# Substitutions in a minibinder directed at an Enterobacter asburiae DUF2441 protein

Target, a DUF2441 domain-containing protein: MTTYYTVDRLGECRTGLEFTYQMLGIQISGTSEIFNVPVSRHGLRYVSMDVRNNNAMIEGIFEMVRAQHFPEKPTRFCCMFACESLEALNRCEQAMQQTSIRNIYSVEYAGAVHRGDMSLLASDGSLYEVQSRAMAYWMGETKDLYPDYVPRWEILIPLPVQLGELLL

Starting binder: SLYEEFKSMDLDDQIDFMILLFKNDKEKLSEVLNSLPPDDREKYINVLELYFKLFMPPEEAEEFAEFVAKFYNQ

Modelled complex:
């Protein structure tokens, strides 16, 4: 059993809330085909956004690498994002939205998680450079990309997962 | 400007920002939406409509749908 820390940016959570996914049905235009995917609150944004959005493209490449090479790892589109400590959480959250409401919860979890350097999802780079960063991310490695590079370690917890106590 | 602040965010922060504006200052949300190119505007509204439908109580989803209808009726 390990304690992780997560932030409720929108003020929508409470102690003991079961954090789970929803099924999103995407109808393919001009056909009867429906593409059904499980999504978290985070995952919905990337799965439903137009792929020409740079962030959606980068997240898509990371998911394609995961699905092909690391299928046992939790997808970023259907997980809870957390950190190993309050210090790690603060480092990940330093790009603060001035209008955000933030509540920090503990999360007790005993299962397998993924620990990845979220700085690797930076919005720049060519296609194969992004793919190379995705490989490192899913291997749990970081890259020394430039002299002031600082890894931001995040934890992907598979859903469903129960929130613990409100701490801050 | 509000739109310049919005453009500096990644997608996840942009969606959080819009959800919080909807809850706290719908006029500012309209300002951000009006600043977007029409094609981009529709894409963000689609994401937000799905978010409210899947993750929010029915009354909030209905409130958001009414906001969108009013926004396009101007």
């Amino acid at each position: 059993m390990t304690t992780y820390y997560t932030v409720d940016r929108l003020g929508e959570c409470r102690t003991g809330l079961e954090f789970t996914y929803q099924m999103l049905g995407i109808q393919i235009s001009g056909t009867s085909e429906i593409f059904n995917v499980p999504v978290s609150r985070h995952g919905l944004r990337y799965v439903s956004m137009d792929v020409r959005n740079n962030n959606a493209m980068i997240e898509g490449i990371f998911e394609m690498v995961r699905a092909q090479h690391f299928p046992e790892k939790p997808t970023r589109f259907c997980c809870m994002f957390a950190c190993e400590s309050l210090e790690a959480l603060n480092r990940c959250e330093q790009a603060m939205q001035q209008t955000s409401i933030r509540n920090i919860y503990s999360v007790e979890y005993a299962g397998a998680v993924h620990r990845g350097d979220m700085s690797l999802l930076a919005s720049d780079g060519s296609l194969y450079e992004v793919q190379s960063r995705a490989m490192a991310y899913w291997m749990g490695e970081t890259k020394d990309l430039y002299p002031d590079y600082v890894p931001r370690w995040e934890i992907l917890i598979p859903l469903p997962v129960q929130l613990g106590e409100l701490l801050l | 400007s509000l739109y310049e602040e919005f453009k500096s965010m990644d997608l996840d922060d942009q969606i959080d920002f819009m959800i919080l504006l909807f809850k706290n200052d719908k006029e500012k949300l309209s300002e951000v939406l009006n600043s977007l190119p029409p094609d981009d505007r529709e894409k963000y509204i689609n994401v937000l409509e799905l978010y409210f439908k899947l993750f929010m109580p029915p009354e909030e989803a209905e409130e958001f749908a009414e906001f969108v209808a009013k926004f396009y009726n101007q």

The site centred on a helical stretch of the target bearing R41, H42, L44, R45 and Y46, flanked by loop residues R9, L10, E12, M49 and D50 and strand residues Q22 and L24. The binder faced it with helix 2 (around positions 11–23) and helix 4 (around 43–55). All structures and binding outcomes were computed, and none was measured. Each variant was compared with the baseline, the best design up to that point.

## D12->V

Binder D12 formed salt bridges with target R9 and R45 and hydrogen-bonded to H42. Under D12->V, the predicted interface became weaker. Valine still packed against H42, R45 and Y46 but made no polar bonds, suggesting that packing could not replace a carboxylate here.

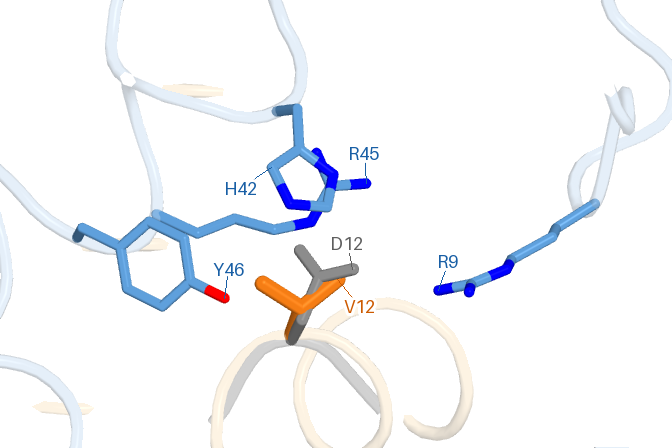
D12->V near target R9, H42, R45 and Y46, with the old side chain gray, the new one orange and target residues blue. Dashes in these pictures mark polar contacts in a single prediction; the text goes by what most predictions agree on, which may be fewer bonds.

## L50->Y

Binder L50 rested on target L24 and L44. The L50->Y variant showed essentially unchanged predicted binding and was not retained. Tyrosine kept both contacts and reached S48, so this edge apparently accommodated a ring without rewarding it.

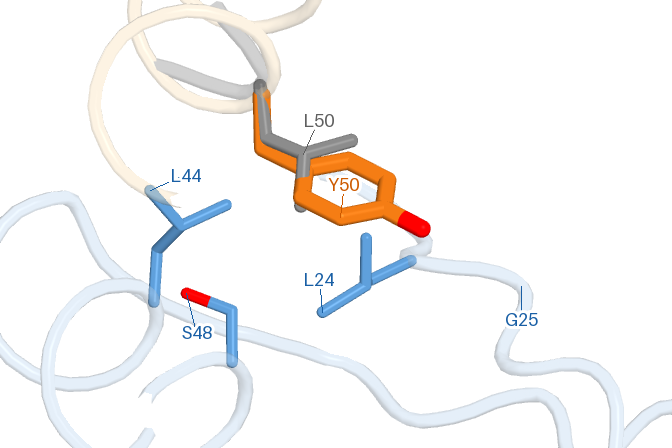
L50->Y near target L24, L44 and S48.

## Y51->F + F55->L

Binder Y51 hydrogen-bonded to target E12 and R41, while F55 lay against Q22, V39, S40, R41 and L44. Predicted affinity fell sharply after the double substitution. F51 touched only L44, and L55 no longer reached V39 or S40. Losing the hydroxyl, the larger side chain at 55, or both could have been responsible.

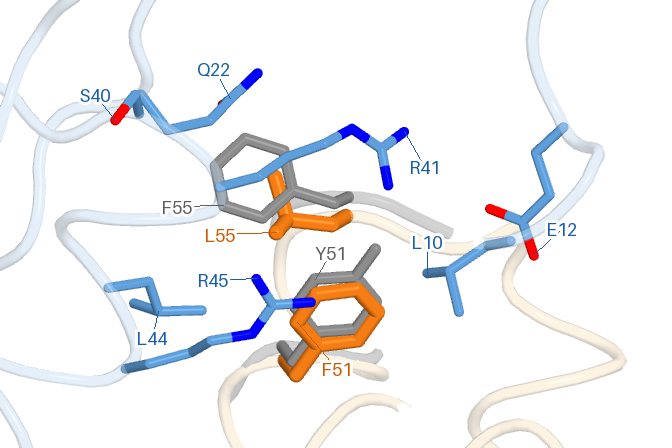
Y51->F + F55->L near target E12, Q22, S40, R41 and L44.

## L20->S

Binder L20 packed against target L10. With serine in its place, modelled binding stayed about where it was, and the baseline was kept. S20 made no stable target contact, implying that the leucine had contributed little.

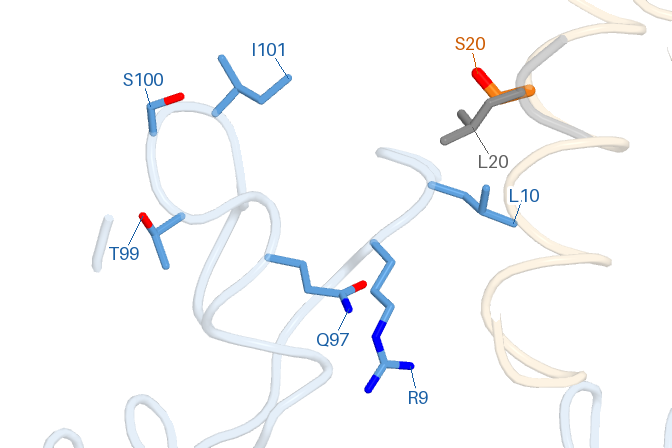
L20->S near target R9 and L10.

## Y44->K + Y51->R

Binder Y44 touched target M49, and Y51 contacted E12, R41 and L44. Carrying both substitutions, the binder was predicted to bind far worse than the baseline. No reliable pose emerged, leaving the new contacts unknown. Repulsion between binder R51 and target R41 and R45 was plausible, although K44 could also have contributed.

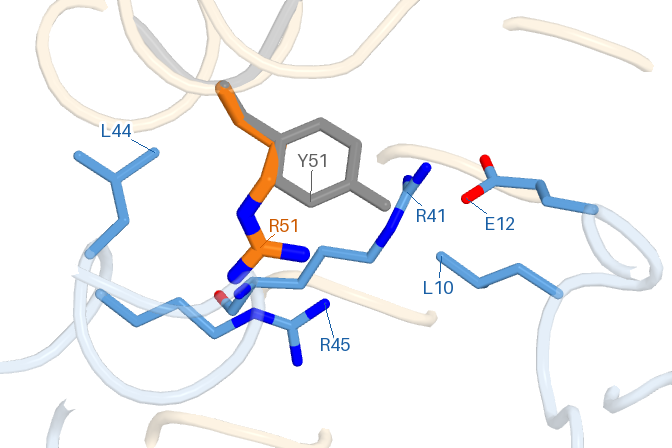
Y51->R near target E12, R41 and R45, with the variant superposed on the baseline pose.

## L11->A + I15->K

Binder L11 packed against target Y46, M49 and N55, and I15 against R45. The prediction marked this variant as a much poorer binder. Its placement on the target was uncertain. Alanine may have removed useful packing, and lysine may have been repelled by R45.

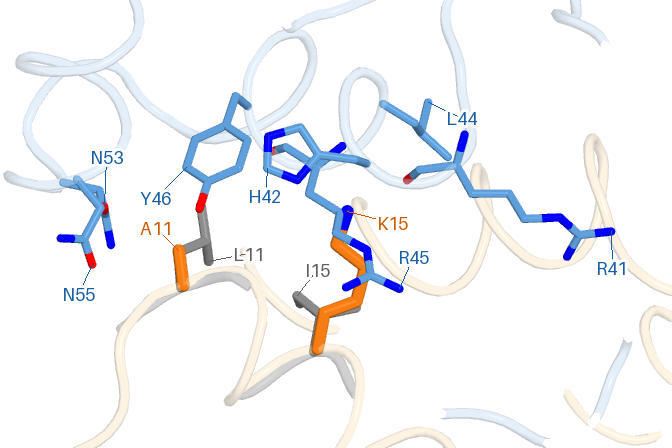
L11->A + I15->K near target R45, Y46 and N55, with the variant superposed on the baseline pose.

## I15->M + F17->M

Binder I15 lay against target R45, whereas F17 had no persistent target contact. With the two methionines, the predicted interface became stronger, and this variant became the baseline. M15 still touched R45 and M17 remained off the interface. Binder D12 gained a hydrogen bond to Y46 but lost its salt bridge with R9. These contacts did not clearly explain the gain or assign it to either substitution.

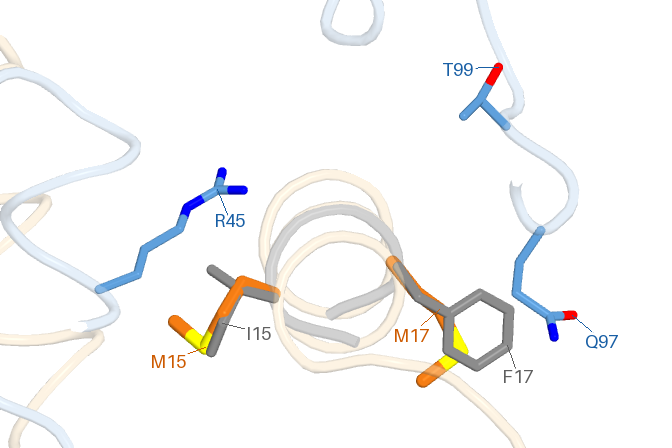
I15->M + F17->M near target R45, Q97 and T99.

## L11->F + K43->Y

Binder L11 now contacted target R45, Y46, M49 and N55, and K43 formed a salt bridge with D50. The variant showed reduced predicted binding. F11 lost N55, including a backbone hydrogen bond, while Y43 exchanged the salt bridge for hydrogen bonds to the backbone of R45 and M49. The new bonds apparently did not offset the losses.

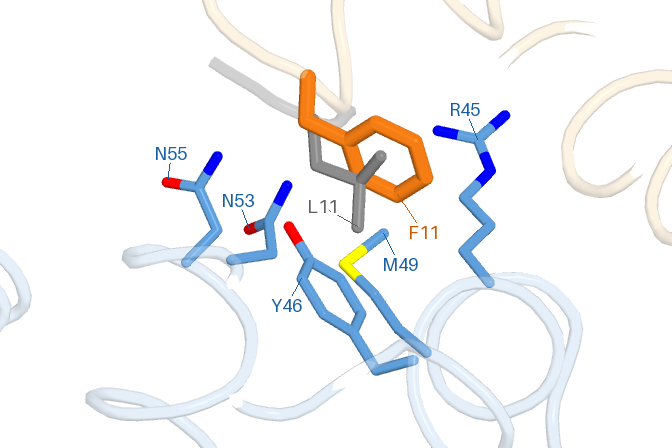
L11->F near target R45, Y46, M49 and N55.

## D12->L

In this baseline, binder D12 hydrogen-bonded to target H42 and Y46 and paired with R45. Predicted affinity decreased greatly following D12->L. Leucine packed against R9, H42, R45 and M96 but, like valine, offered these surroundings neither negative charge nor a side-chain hydrogen-bond acceptor, the likely cause of both losses.

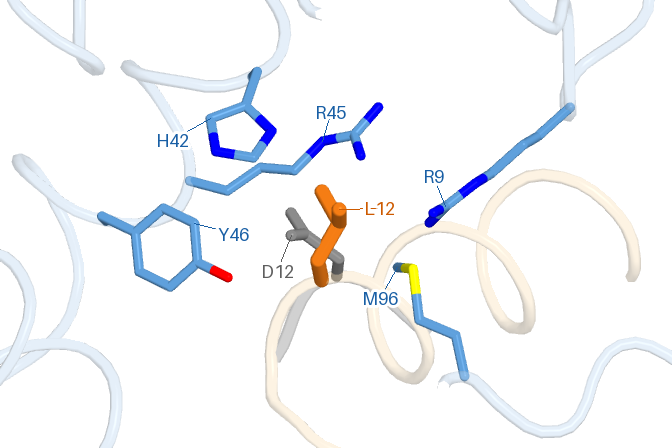
D12->L near target R9, H42, R45, Y46 and M96.

## Y51->E

Binder Y51 packed against target R41 and L44, by now without its original hydrogen bonds. With glutamate there, modelled binding got better, and the substitution was carried forward. E51 kept the L44 contact and formed salt bridges with R41 and R45. Charge complementarity was the probable reason, consistent with the poor prediction for the variant containing arginine here.

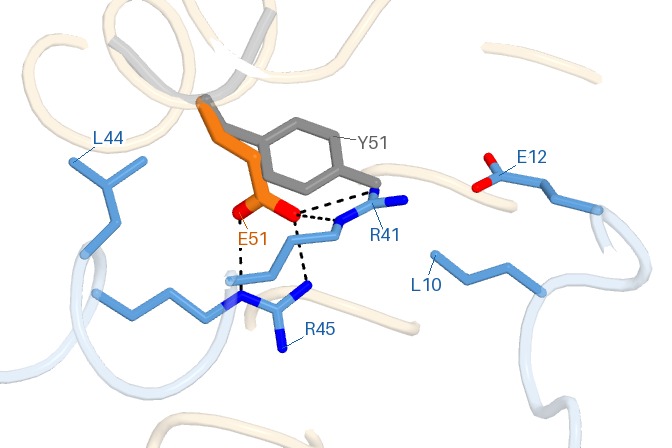
Y51->E near target R41, L44 and R45.

## D12->Y + F55->V

Binder D12 bonded to target H42, R45 and Y46, and F55 covered Q22, S40, R41 and L44. With this pair, the binder was expected to bind far worse than the baseline. Y12 packed broadly but lost the R45 salt bridge and H42 hydrogen bond, while V55 reached only R41. Both changes plausibly carried a cost.

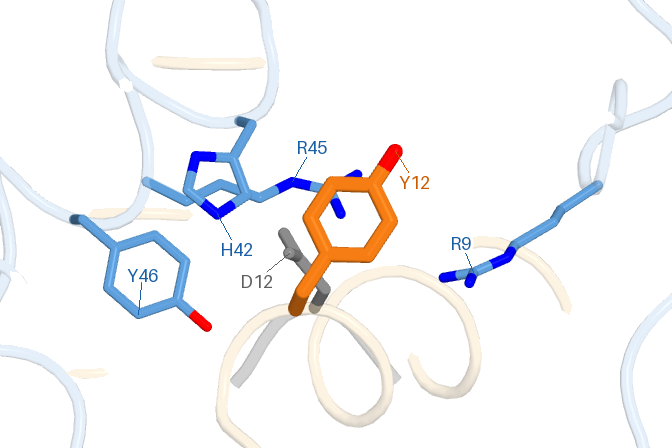
D12->Y near target R9, H42, R45 and Y46.

## L11->V + D12->L

Binder L11 packed against target R45, Y46 and M49, beside the bonds from D12 to H42 and R45. The computed outcome was a much weaker binder. V11 lost R45, and L12 lacked the aspartate's side-chain bonds. Because D12->L alone had been severely unfavourable, it could have accounted for the result without any contribution from valine.

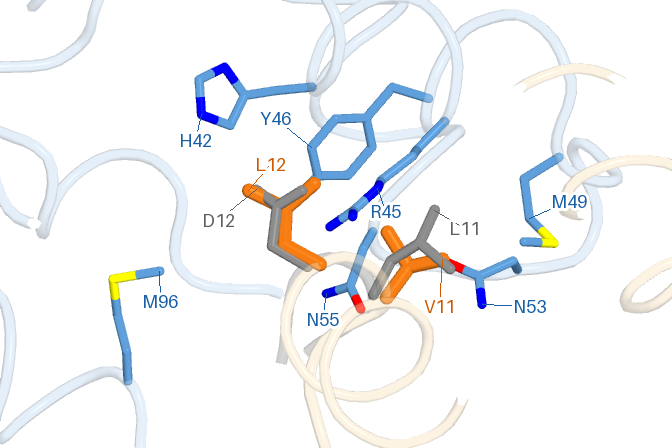
L11->V + D12->L near target H42, R45, Y46 and M49.

## D13->Y + V47->I

Binder D13 formed a salt bridge with target R9, and V47 sat against R45, S48 and M49. The predicted interface became neither stronger nor weaker, and the baseline stood. Y13 hydrogen-bonded to R9 and E93 and packed against M96 and Q97, while I47 kept valine's partners. The added contacts may merely have compensated for the lost salt bridge.

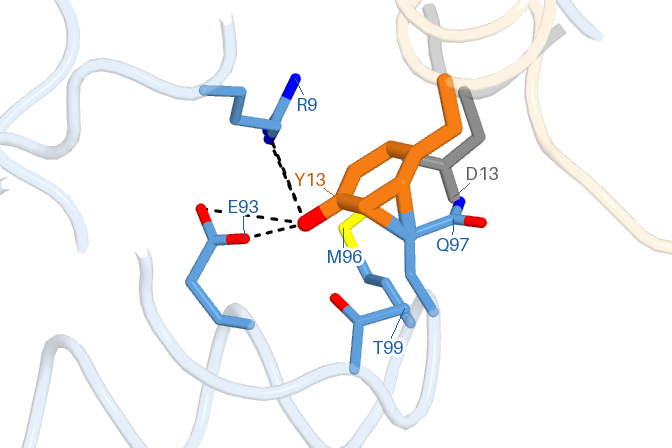
D13->Y near target R9, E93, M96 and Q97.

## L11->A + M15->W

Binder L11 touched target R45, Y46 and M49, and M15 touched R45. This variant showed reduced binding in the prediction. A11 lost R45 and Y46, although W15 extended to M49. Binder D12 also lost its bonds to H42, R45 and Y46, suggesting that redistributing bulk had disturbed the neighbouring polar interactions.

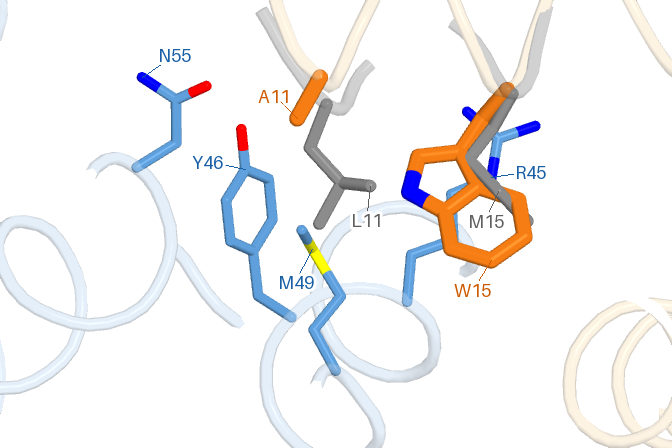
L11->A + M15->W near target R45, Y46, M49 and N55.

## K23->L

Binder K23 formed a salt bridge with target E12. Predicted affinity was maintained following K23->L, which was not adopted. Leucine made no lasting target contact, so this peripheral ion pair seemed dispensable.

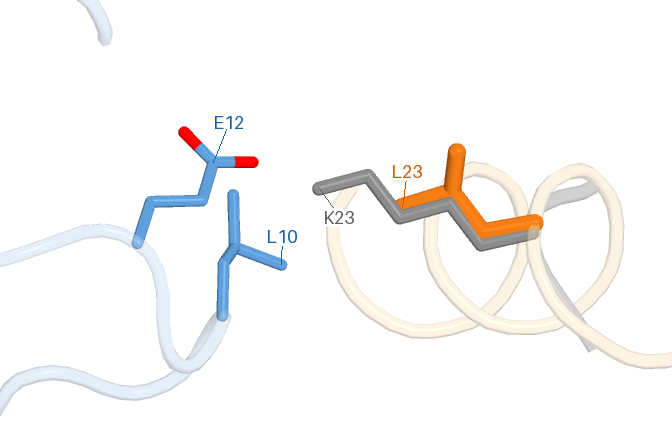
K23->L near target L10 and E12.

## L11->K + D13->W

Binder L11 packed against target R45, Y46 and M49, with a backbone hydrogen bond to N55, and D13 paired with R9. Modelled binding got much worse with the two substitutions. K11 retained only Y46 and M49, and W13 traded the salt bridge for packing against R9 and Q98. Adding positive charge and removing negative charge near target arginines was probably unfavourable.

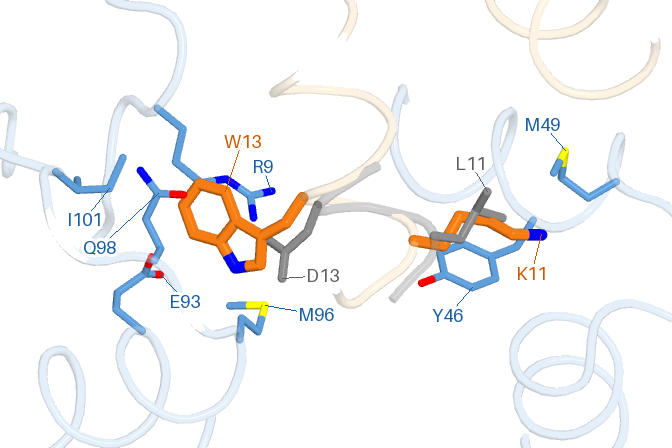
L11->K + D13->W near target R9, Y46, M49 and Q98.

## L11->N + M56->D

Binder L11 contacted target R45, Y46, M49 and N55, while M56, in the loop after helix 4, only grazed E12 and R41. Carrying both substitutions, the binder was predicted to bind worse than the baseline. N11 contacted only Y46. D56 gained a salt bridge with R41 but approached the like-charged E12. Lost packing or repulsion may have outweighed the new ion pair.

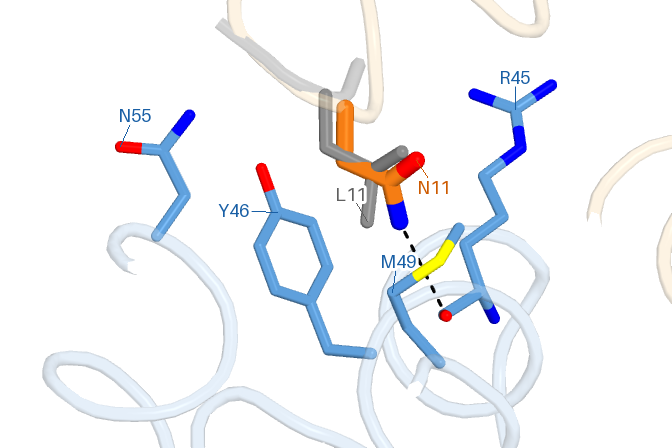
L11->N near target R45, Y46, M49 and N55.

## Requirements of the target

The best design combined I15->M, F17->M and Y51->E. It had a confidently modelled interface and was predicted to bind far better than the starting binder.

Final binder: SLYEEFKSMDLDDQMDMMILLFKNDKEKLSEVLNSLPPDDREKYINVLELEFKLFMPPEEAEEFAEFVAKFYNQ

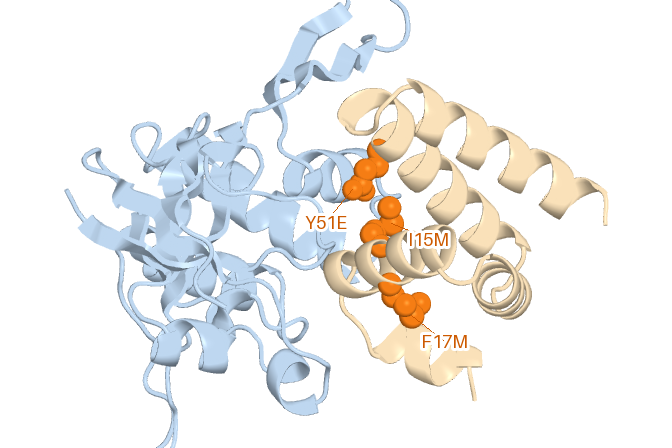
The final complex, with the target pale blue, the binder pale orange and the side chains that differ from the start as orange spheres.

The predictions favoured acidic side chains facing the target's basic centre: binder D12 against target H42 and R45, and binder E51 between R41 and R45. Single substitutions supported both choices. Binder D13 and D16 added salt bridges with R9, although a variant containing Y13 was tolerated.

Around these charges, the predictions favoured hydrophobic packing, with binder L11 against target Y46 and M49 and binder F55 across Q22, S40, R41 and L44. Every variant altering either residue fared worse, but always with a second substitution present. The methionines at binder positions 15 and 17 were likewise supported only as a pair. Positions 20, 23 and 50 accepted the replacements tried.

The predictions argued most clearly against replacing D12 with a nonpolar residue. More tentatively, they disfavoured shrinking F55, exchanging L11, and placing positive charge at binder positions 11, 15 or 51, close to the target's arginines.